Design review of a nanobody against Skp

The binder covers a largely helical surface of the bacterial molecular chaperone Skp, where leucine, isoleucine and alanine side chains lie among glutamines and charged residues. The structures and binding effects described here are a prediction model's estimates, presumably reasonable ones, and none is measured.

Target sequence: MRHFLKVTLLAIILSAGSSTFAQTLKFGHIDSNKLLSIMPEKEQAQKQIQAAAAEYDAQIKAMREEYQTLVNSYVEKRETLSEAVRNNKEVEIQDLQNRMQQFDGFAQQELQKKQNELLKPIFDKASAAIKAVGAENGFIYVFDISTGVILFNSNNSVDVMPLVKTKLGIK

Starting nanobody (VHH): QLQLVESGGGLVQAGGSMRLSCAASGSIRFFGMGWHRQAPGKQRELVAAINGGETKYDDSVKGRFTISRDNTKNTVYLQMNSLKVEDTAVYYCARFFGFLGFVEYWGQGTQVTVSS

Predicted starting complex, target first:
Amino acid sequence: MRHFLKVTLLAIILSAGSSTFAQTLKFGHIDSNKLLSIMPEKEQAQKQIQAAAAEYDAQIKAMREEYQTLVNSYVEKRETLSEAVRNNKEVEIQDLQNRMQQFDGFAQQELQKKQNELLKPIFDKASAAIKAVGAENGFIYVFDISTGVILFNSNNSVDVMPLVKTKLGIK
Amino acid sequence: QLQLVESGGGLVQAGGSMRLSCAASGSIRFFGMGWHRQAPGKQRELVAAINGGETKYDDSVKGRFTISRDNTKNTVYLQMNSLKVEDTAVYYCARFFGFLGFVEYWGQGTQVTVSS
Repeated sequence: MRHFLKVTLLAIILSAGSSTFAQTLKFGHIDSNKLLSIMPEKEQAQKQIQAAAAEYDAQIKAMREEYQTLVNSYVEKRETLSEAVRNNKEVEIQDLQNRMQQFDGFAQQELQKKQNELLKPIFDKASAAIKAVGAENGFIYVFDISTGVILFNSNNSVDVMPLVKTKLGIK
Repeated sequence: QLQLVESGGGLVQAGGSMRLSCAASGSIRFFGMGWHRQAPGKQRELVAAINGGETKYDDSVKGRFTISRDNTKNTVYLQMNSLKVEDTAVYYCARFFGFLGFVEYWGQGTQVTVSS
């Protein structure tokens, strides 16, 4: 009876030890910048941004042309003008230059804000699709290789781009 | 479709200077622009960025490289001074979309080779 208990306990210990070495780890990777570049929502966001940028750039061009006209007219006529009229014209030129700088700053801020507002939901959709693919396919991690912080991935790491494209309905 | 075309690369001796240019086929005025480089066997890395009046530089090039832009010519520049052999790479012009680091358009690249 004592010999059977010793043998049984040893067998249990050996069986428990053996089971701890059977784990398999599944890792994936994706280039998130490449994914974003092929999402159809990006194209619509680009069209909106390009249209807004073109409108602001046309306004800047119009103000620059007005400035050039005003300066050229002043330089041409300066020697025939009274001191009071010269001073008034110089103030007018400075005011236009200040308004051009203010509009350029405003347009820069508005376009940056619009780009971020349009890009955020696209990032959220891409992130959600990557997370869903990771969870559904049993990955421990899915690494984003677009940033350059991942120096190496072997053939054992799965490129999940095809799975994420399928999840998003991208051909 | 925006196109970015780099020029000004070539061979230069260590300690020398070089100016890269990037001509865009459309407006850059309201967009962040940058220069990246890729040395042989290395990942592509950001070197310099400009967005509005703000500039940012990789620590390895601070004080030696200057990014600038001419919005009326749709052109971005990289002035590279005190060049080192470690600066040898293909240099790429980029236009960002929204976040700094999300590159919407890449140029084809220009080779910079710094000899000792």

Numbering runs sequentially along each chain and follows no antibody scheme. Each step mutates the template, meaning the best nanobody so far.

Step 1. The mutation p.Gly98Asn replaces a CDR3 glycine that grazes target Gln112, Gln115, Asn116 and Leu119. Predicted affinity is essentially unchanged, and the template stays. The asparagine only brushes Gln112 and Gln115, so it probably adds little.

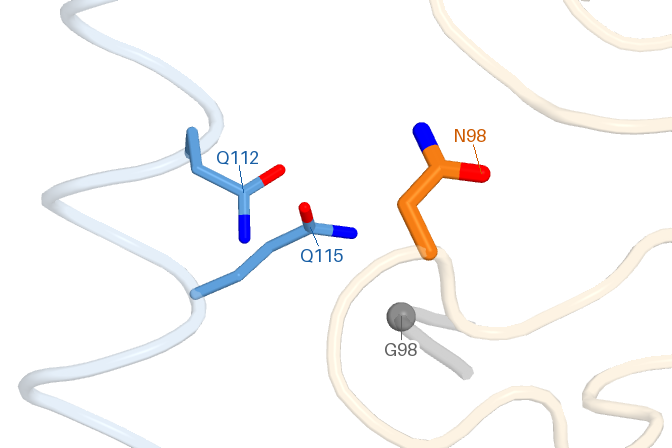
Close-up of p.Gly98Asn with the old binder laid onto the new pose, showing the old residue in gray, the new in orange and target Gln112 and Gln115 in blue. These views use one predicted model apiece and draw its polar contacts as dashes; the text counts only contacts that most of the models share.

Step 2. In CDR3, p.Phe97Leu removes a ring resting on target Ala45, Gln115 and Leu119. The change is expected to enhance affinity and enters the template. Leucine keeps Leu119 and meets target Lys42, Gln46 and Ile49, while binder Tyr105 gains a hydrogen bond to target Gln50. The smaller, branched side chain may fit this hydrophobic patch more comfortably.

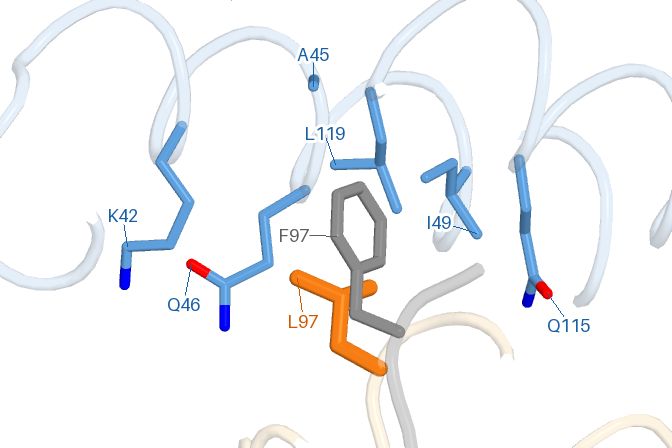
The site of p.Phe97Leu, with target Lys42, Ala45, Gln46, Ile49, Gln115 and Leu119.

Step 3. The pair p.Arg29Gly + p.Phe102Leu spans CDR1 and CDR3. The arginine forms salt bridges with target Asp57 and Asp104 and leans on Ile60; the phenylalanine lies against target Ser37 and Lys42. The variant is a far poorer predicted binder and is dropped. It cannot be placed reliably on Skp. Lost charge pairing, a looser CDR1 or the missing ring could each contribute.

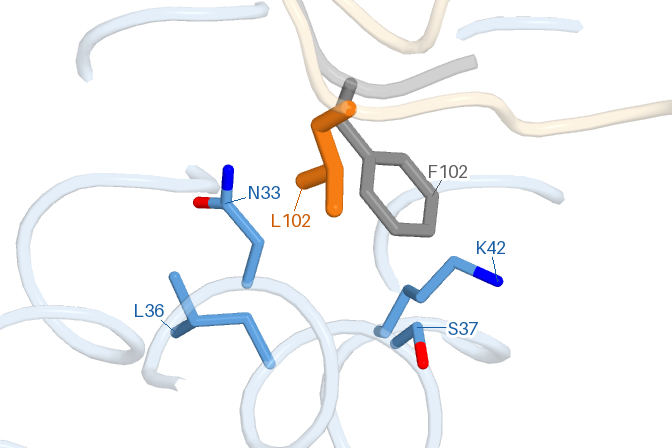
View of p.Phe102Leu beside target Asn33, Leu36, Ser37 and Lys42.

Step 4. With p.Glu104Ile, CDR3 exchanges a glutamate that hydrogen-bonds to target Gln46 and Gln50. The modelled interface deteriorates sharply, and the template stands. No dependable pose emerges. Isoleucine's side chain cannot bond to these amides, which probably makes it a poor partner for this polar patch.

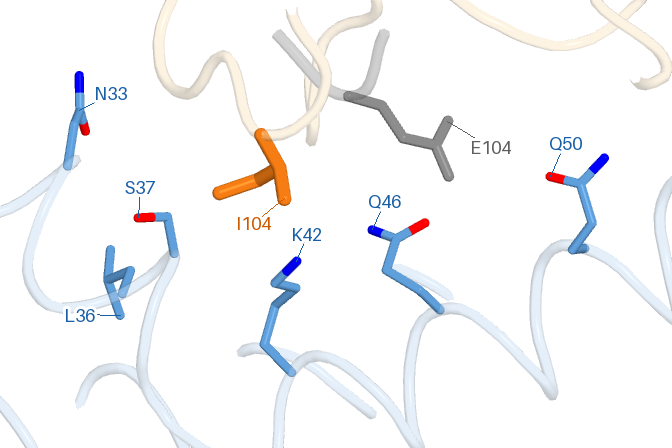
The mutation p.Glu104Ile among target residues including Lys42, Gln46 and Gln50.

Step 5. Next, p.Glu54Ser + p.Glu104Asp changes a CDR2 residue with no steady target contact and shortens the acid bonded to target Gln46 and Gln50. The pair is superior by the score, and both are carried forward. Ser54 makes no steady contact either. Binder Asp104 bonds to Gln46 through side-chain and backbone interactions, and binder Arg95 takes over Gln50. The shorter acid may seat the loop better, though removing the CDR2 charge could also matter.

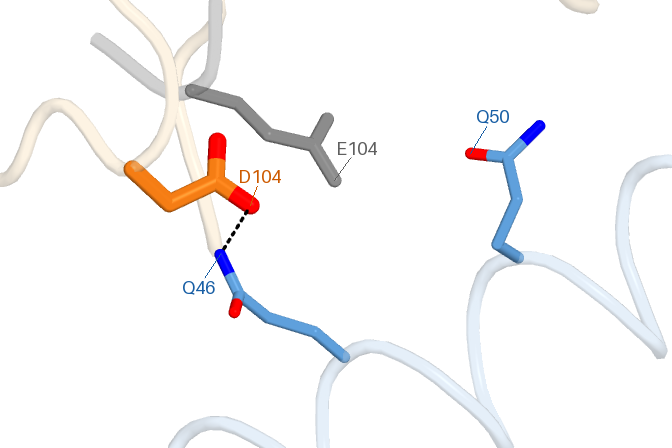
Close-up of p.Glu104Asp with target Gln46 and Gln50.

Step 6. Both positions in p.Asp104Asn + p.Tyr105Lys touch target Gln46, the aspartate also through hydrogen bonds. Together the mutations are expected to reduce affinity greatly, and neither is kept. The binding pose becomes uncertain. Removing an acid and adding a base may be unfavorable near target Lys42, as may losing the tyrosine ring.

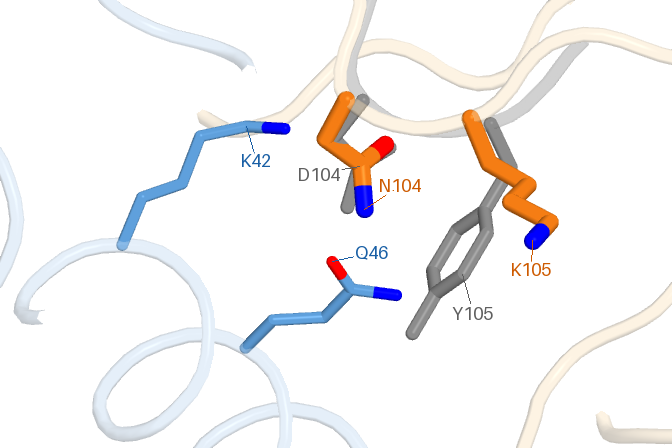
The pair p.Asp104Asn + p.Tyr105Lys near target Lys42 and Gln46.

Step 7. In p.Arg29Phe + p.Gly98Leu, the outgoing arginine pairs with target Asp57 and touches Ile60, and the glycine makes a backbone hydrogen bond to target Gln115. The result is far inferior by the score and is set aside. Leu98 preserves that bond, but Phe29 lies against target Asp104, and binder Ser27 loses its bond to Asp57. Weaker polar anchoring of CDR1 is a plausible cause, although the leucine is not tested alone.

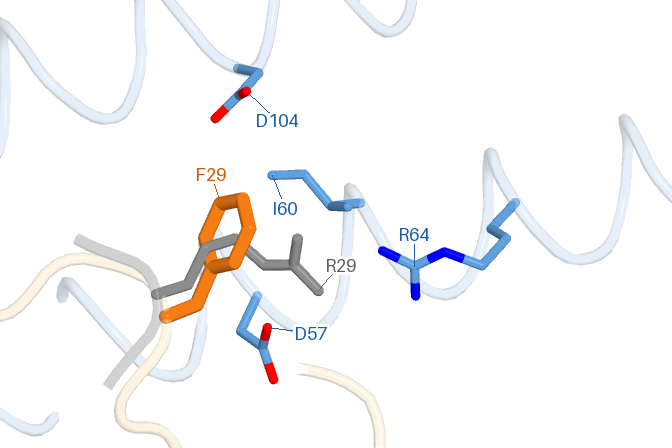
View of p.Arg29Phe with target Asp57, Ile60, Arg64 and Asp104.

Step 8. The CDR2 mutation p.Gly52Ser adds a side chain where there is no lasting target contact. The modelled interface holds about level, so the template retains glycine. Serine merely grazes target Gln108, apparently too lightly to matter.

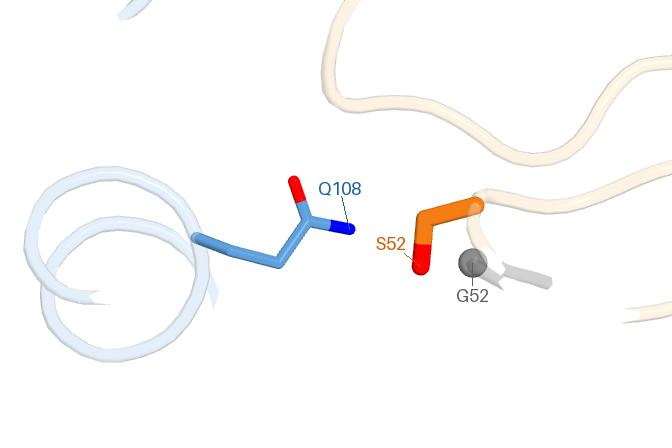
The site of p.Gly52Ser beside target Gln108.

Step 9. The combination p.Leu97Phe + p.Asp104Glu restores starting residues where leucine contacts target Ile49 and Leu119 and aspartate bonds to target Gln46. This is a poorer predicted binder, and the template is unchanged. Phe97 touches more of Skp, adding Ala45, Gln46 and Gln115, but binder Glu104 meets Gln46 without hydrogen bonds and binder Ser27 lets go of target Asp57. Broader packing seemingly fails to repay the lost polar contacts.

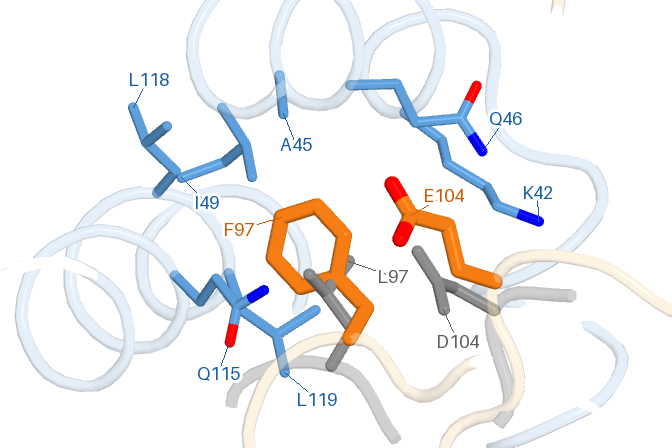
The pair p.Leu97Phe + p.Asp104Glu with target residues including Ala45, Gln46, Ile49 and Leu119.

Step 10. Within CDR3, p.Gly101Leu + p.Phe102Lys replaces a glycine whose backbone bonds to target Asn33 and a ring lying on Asn33, Leu36 and Lys42. The modelled interface deteriorates, and the pair is discarded. Leu101 finds no steady partner, while Lys102 holds only Asn33, with a hydrogen bond. A cation probably suits target Leu36 and Lys42 less than a ring does, though losing the glycine may also cost.

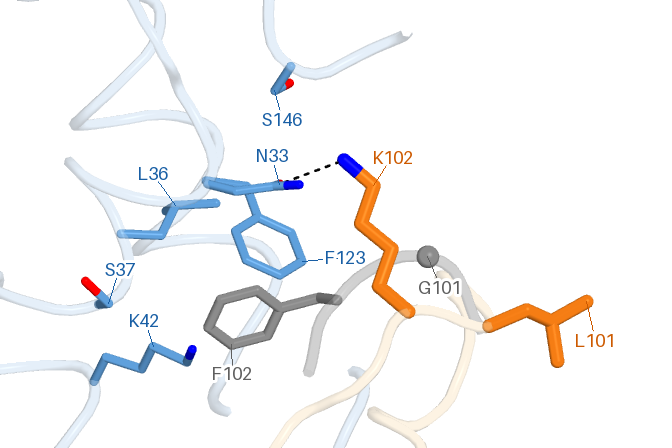
Close-up of p.Gly101Leu + p.Phe102Lys with target residues including Asn33, Leu36, Lys42 and Phe123.

Step 11. The mutations p.Phe31Arg + p.Phe102Tyr alter a CDR1 ring on target Ile49 and Ala53 and the CDR3 ring on target Asn33, Leu36 and Lys42. A large reduction in affinity is expected, so both phenylalanines stay. The variant has no trustworthy pose. Placing a charge on a nonpolar patch is a likely penalty, but the tyrosine hydroxyl's effect cannot be separated from it.

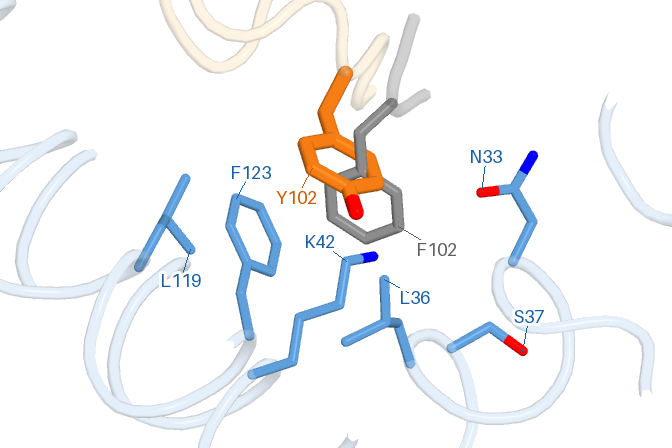
View of p.Phe102Tyr with target Asn33, Leu36, Ser37, Lys42, Leu119 and Phe123.

Step 12. With p.Arg29Thr + p.Asp104Thr, threonines replace the binder's salt-bridge partner for target Asp57 and its hydrogen-bond partner for target Gln46. By the score the design is far inferior, and it goes no further. Its position on Skp is unresolved. Short, neutral threonine presumably cannot stand in for one or both charged groups.

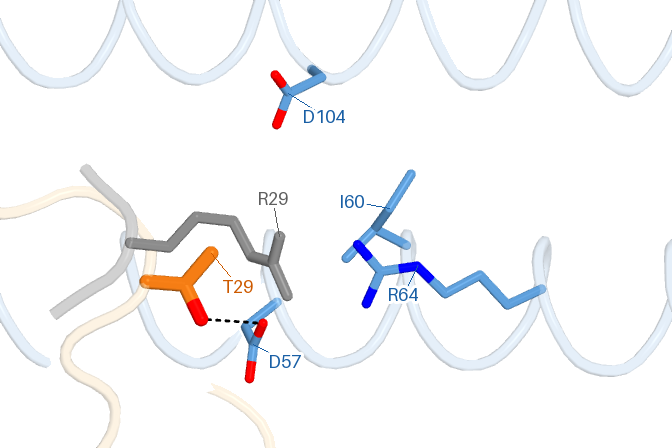
The site of p.Arg29Thr near target Asp57, Ile60, Arg64 and Asp104.

Step 13. The mutation p.Leu100Pro affects a CDR3 residue without a stable target contact. The modelled interface improves, and proline joins the template. It makes no steady contact itself, but binder Arg29 switches its salt bridge from target Asp57 to target Asp104, and binder Phe31 reaches target Gln50. These shifts do not clearly explain the gain; proline may stiffen the loop in a useful shape.

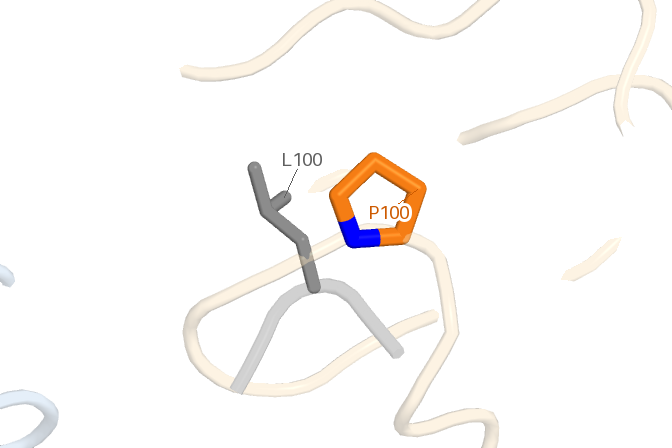
Overlay for p.Leu100Pro of the old binder on the new pose, with no target residue close enough to draw.

Step 14. In CDR1, p.Ser27Gly + p.Arg29Gln replaces a serine bonded to target Asp57 and an arginine paired with target Asp104. The outcome is a much poorer predicted binder, which is not retained. Gln29 keeps a backbone bond to target Gln108 but forms no salt bridge, and Gly27 scarcely reaches Asp57. Leaving both target acids without these partners probably accounts for the decline.

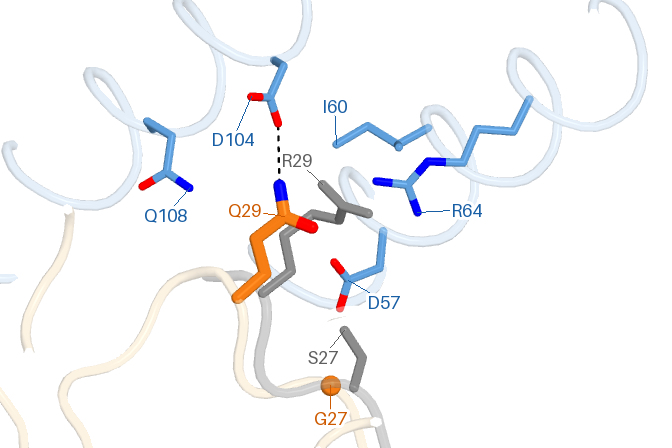
The pair p.Ser27Gly + p.Arg29Gln with target Asp57, Ile60, Arg64, Asp104 and Gln108.

Step 15. The pair p.Gly32Arg + p.Gly52Ser changes a CDR1 glycine lacking steady contact and the CDR2 glycine that now skims target Gln108. It is expected to enhance affinity and becomes the template. Arg32 has no steady target partner and Ser52 still only skims Gln108, but binder Arg29 returns to target Asp57 and binder Ser27 gains a backbone bond to target Gln50. Since serine alone is neutral in step 8, Arg32 may act by reshaping CDR1, though that comparison uses an earlier template.

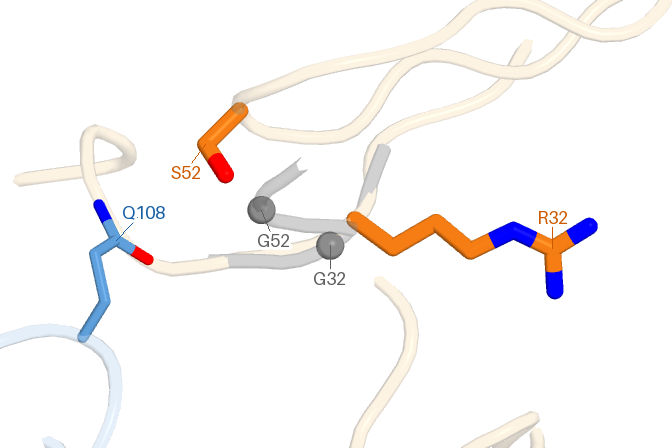
Close-up of p.Gly32Arg + p.Gly52Ser with target Gln108.

Step 16. In p.Gly98Pro + p.Phe102Gly, the original glycine bonds through its backbone to target Gln115, and the ring covers target Asn33, Leu36, Ser37, Lys42 and Phe123. The variant is inferior by the score and is left behind. The pose shifts, Pro98 rests on target Gln112 and Gln115 without the hydrogen bond, and Gly102 has no steady contact. Both the vacated patch and the constrained backbone may contribute.

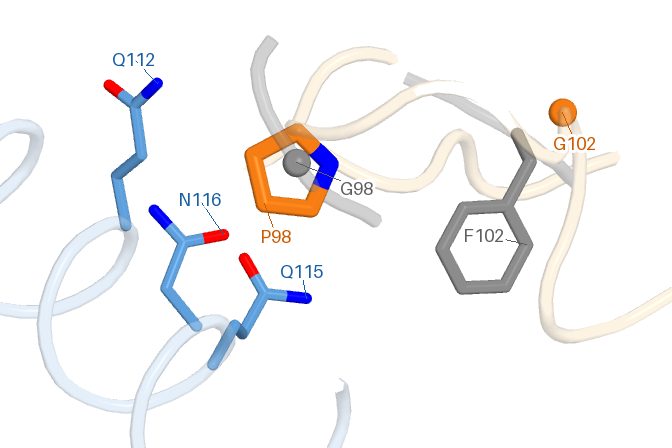
Overlay for p.Gly98Pro + p.Phe102Gly of the old binder on the new pose, with target Gln112, Gln115 and Asn116.

Step 17. The mutation p.Phe99Gln exchanges a CDR3 ring that has no consistent target contact in this template. Expected affinity hardly moves, and phenylalanine remains. Glutamine settles against target Gln112, a contact that appears to be worth little.

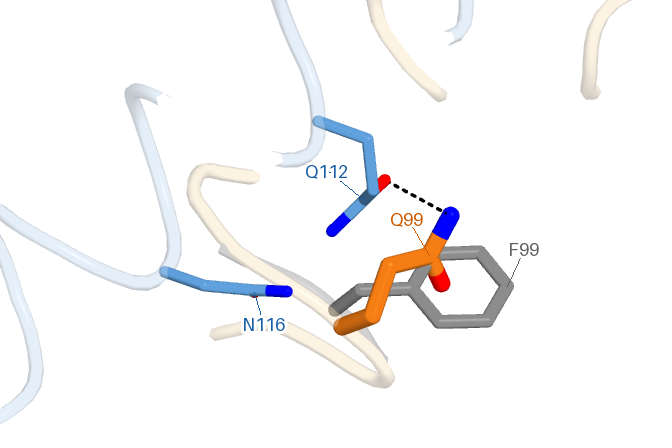
View of p.Phe99Gln beside target Gln112 and Asn116.

Step 18. With p.Leu97Ser, a small polar residue replaces the leucine nestled against target Ile49 and Leu119. This is expected to reduce affinity, so leucine stays. Serine only brushes target Gln115 and Leu119. The lost hydrophobic packing probably outweighs gains elsewhere, including a salt bridge from binder Asp104 to target Lys42.

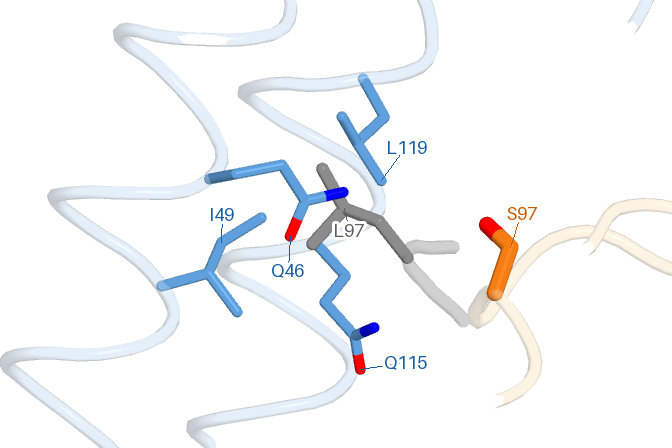
The site of p.Leu97Ser with target Gln46, Ile49, Gln115 and Leu119.

The best design is the template from step 15, carrying p.Gly32Arg + p.Gly52Ser + p.Glu54Ser + p.Phe97Leu + p.Leu100Pro + p.Glu104Asp. It is a far better predicted binder than the start, and its interface is modelled with confidence.

Final sequence: QLQLVESGGGLVQAGGSMRLSCAASGSIRFFRMGWHRQAPGKQRELVAAINSGSTKYDDSVKGRFTISRDNTKNTVYLQMNSLKVEDTAVYYCARFLGFPGFVDYWGQGTQVTVSS

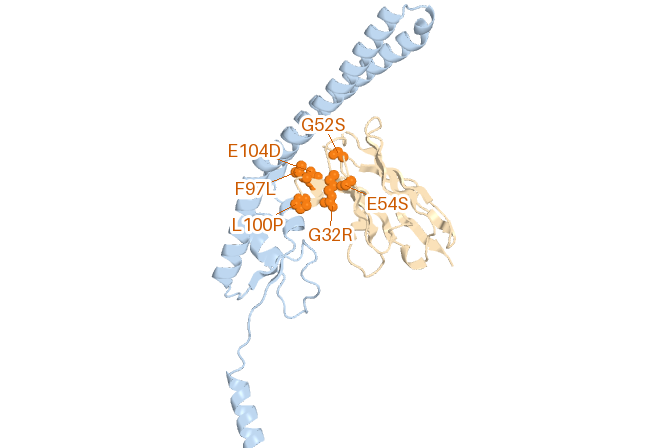
The whole final complex, with Skp in pale blue, the nanobody in pale orange and side chains that differ from the start as orange spheres.

The predictions favor a binder that combines hydrophobic packing with polar anchors. In CDR1, Phe30 lies among target Ala53, Tyr56, Ile60, Ala107 and Leu111, although no step tests it, and Phe31 covers target Ile49 and Ala53. Binder Ser27 and Arg29 offer a hydroxyl and a positive charge to target Asp57. Every variant lacking that arginine fares much worse, always alongside a second mutation.

In CDR3, the predictions favor a medium-sized aliphatic residue at 97 against target Ile49 and Leu119, where leucine surpasses both phenylalanine and serine. They also favor a backbone at 98 that can bond to target Gln115, phenylalanine at 102 against target Leu36, Lys42 and Phe123, and an acid at 104, probably best as aspartate, facing target Gln46. The case for Phe102 rests on paired mutations. Binder Pro100 and the Arg32 and Ser52 pair are worth keeping despite little direct contact, while position 99 tolerates glutamine. The changes to avoid, by these predictions, are putting charges on the hydrophobic patches, stripping the side chains that cover them, and neutralizing binder positions 29 or 104.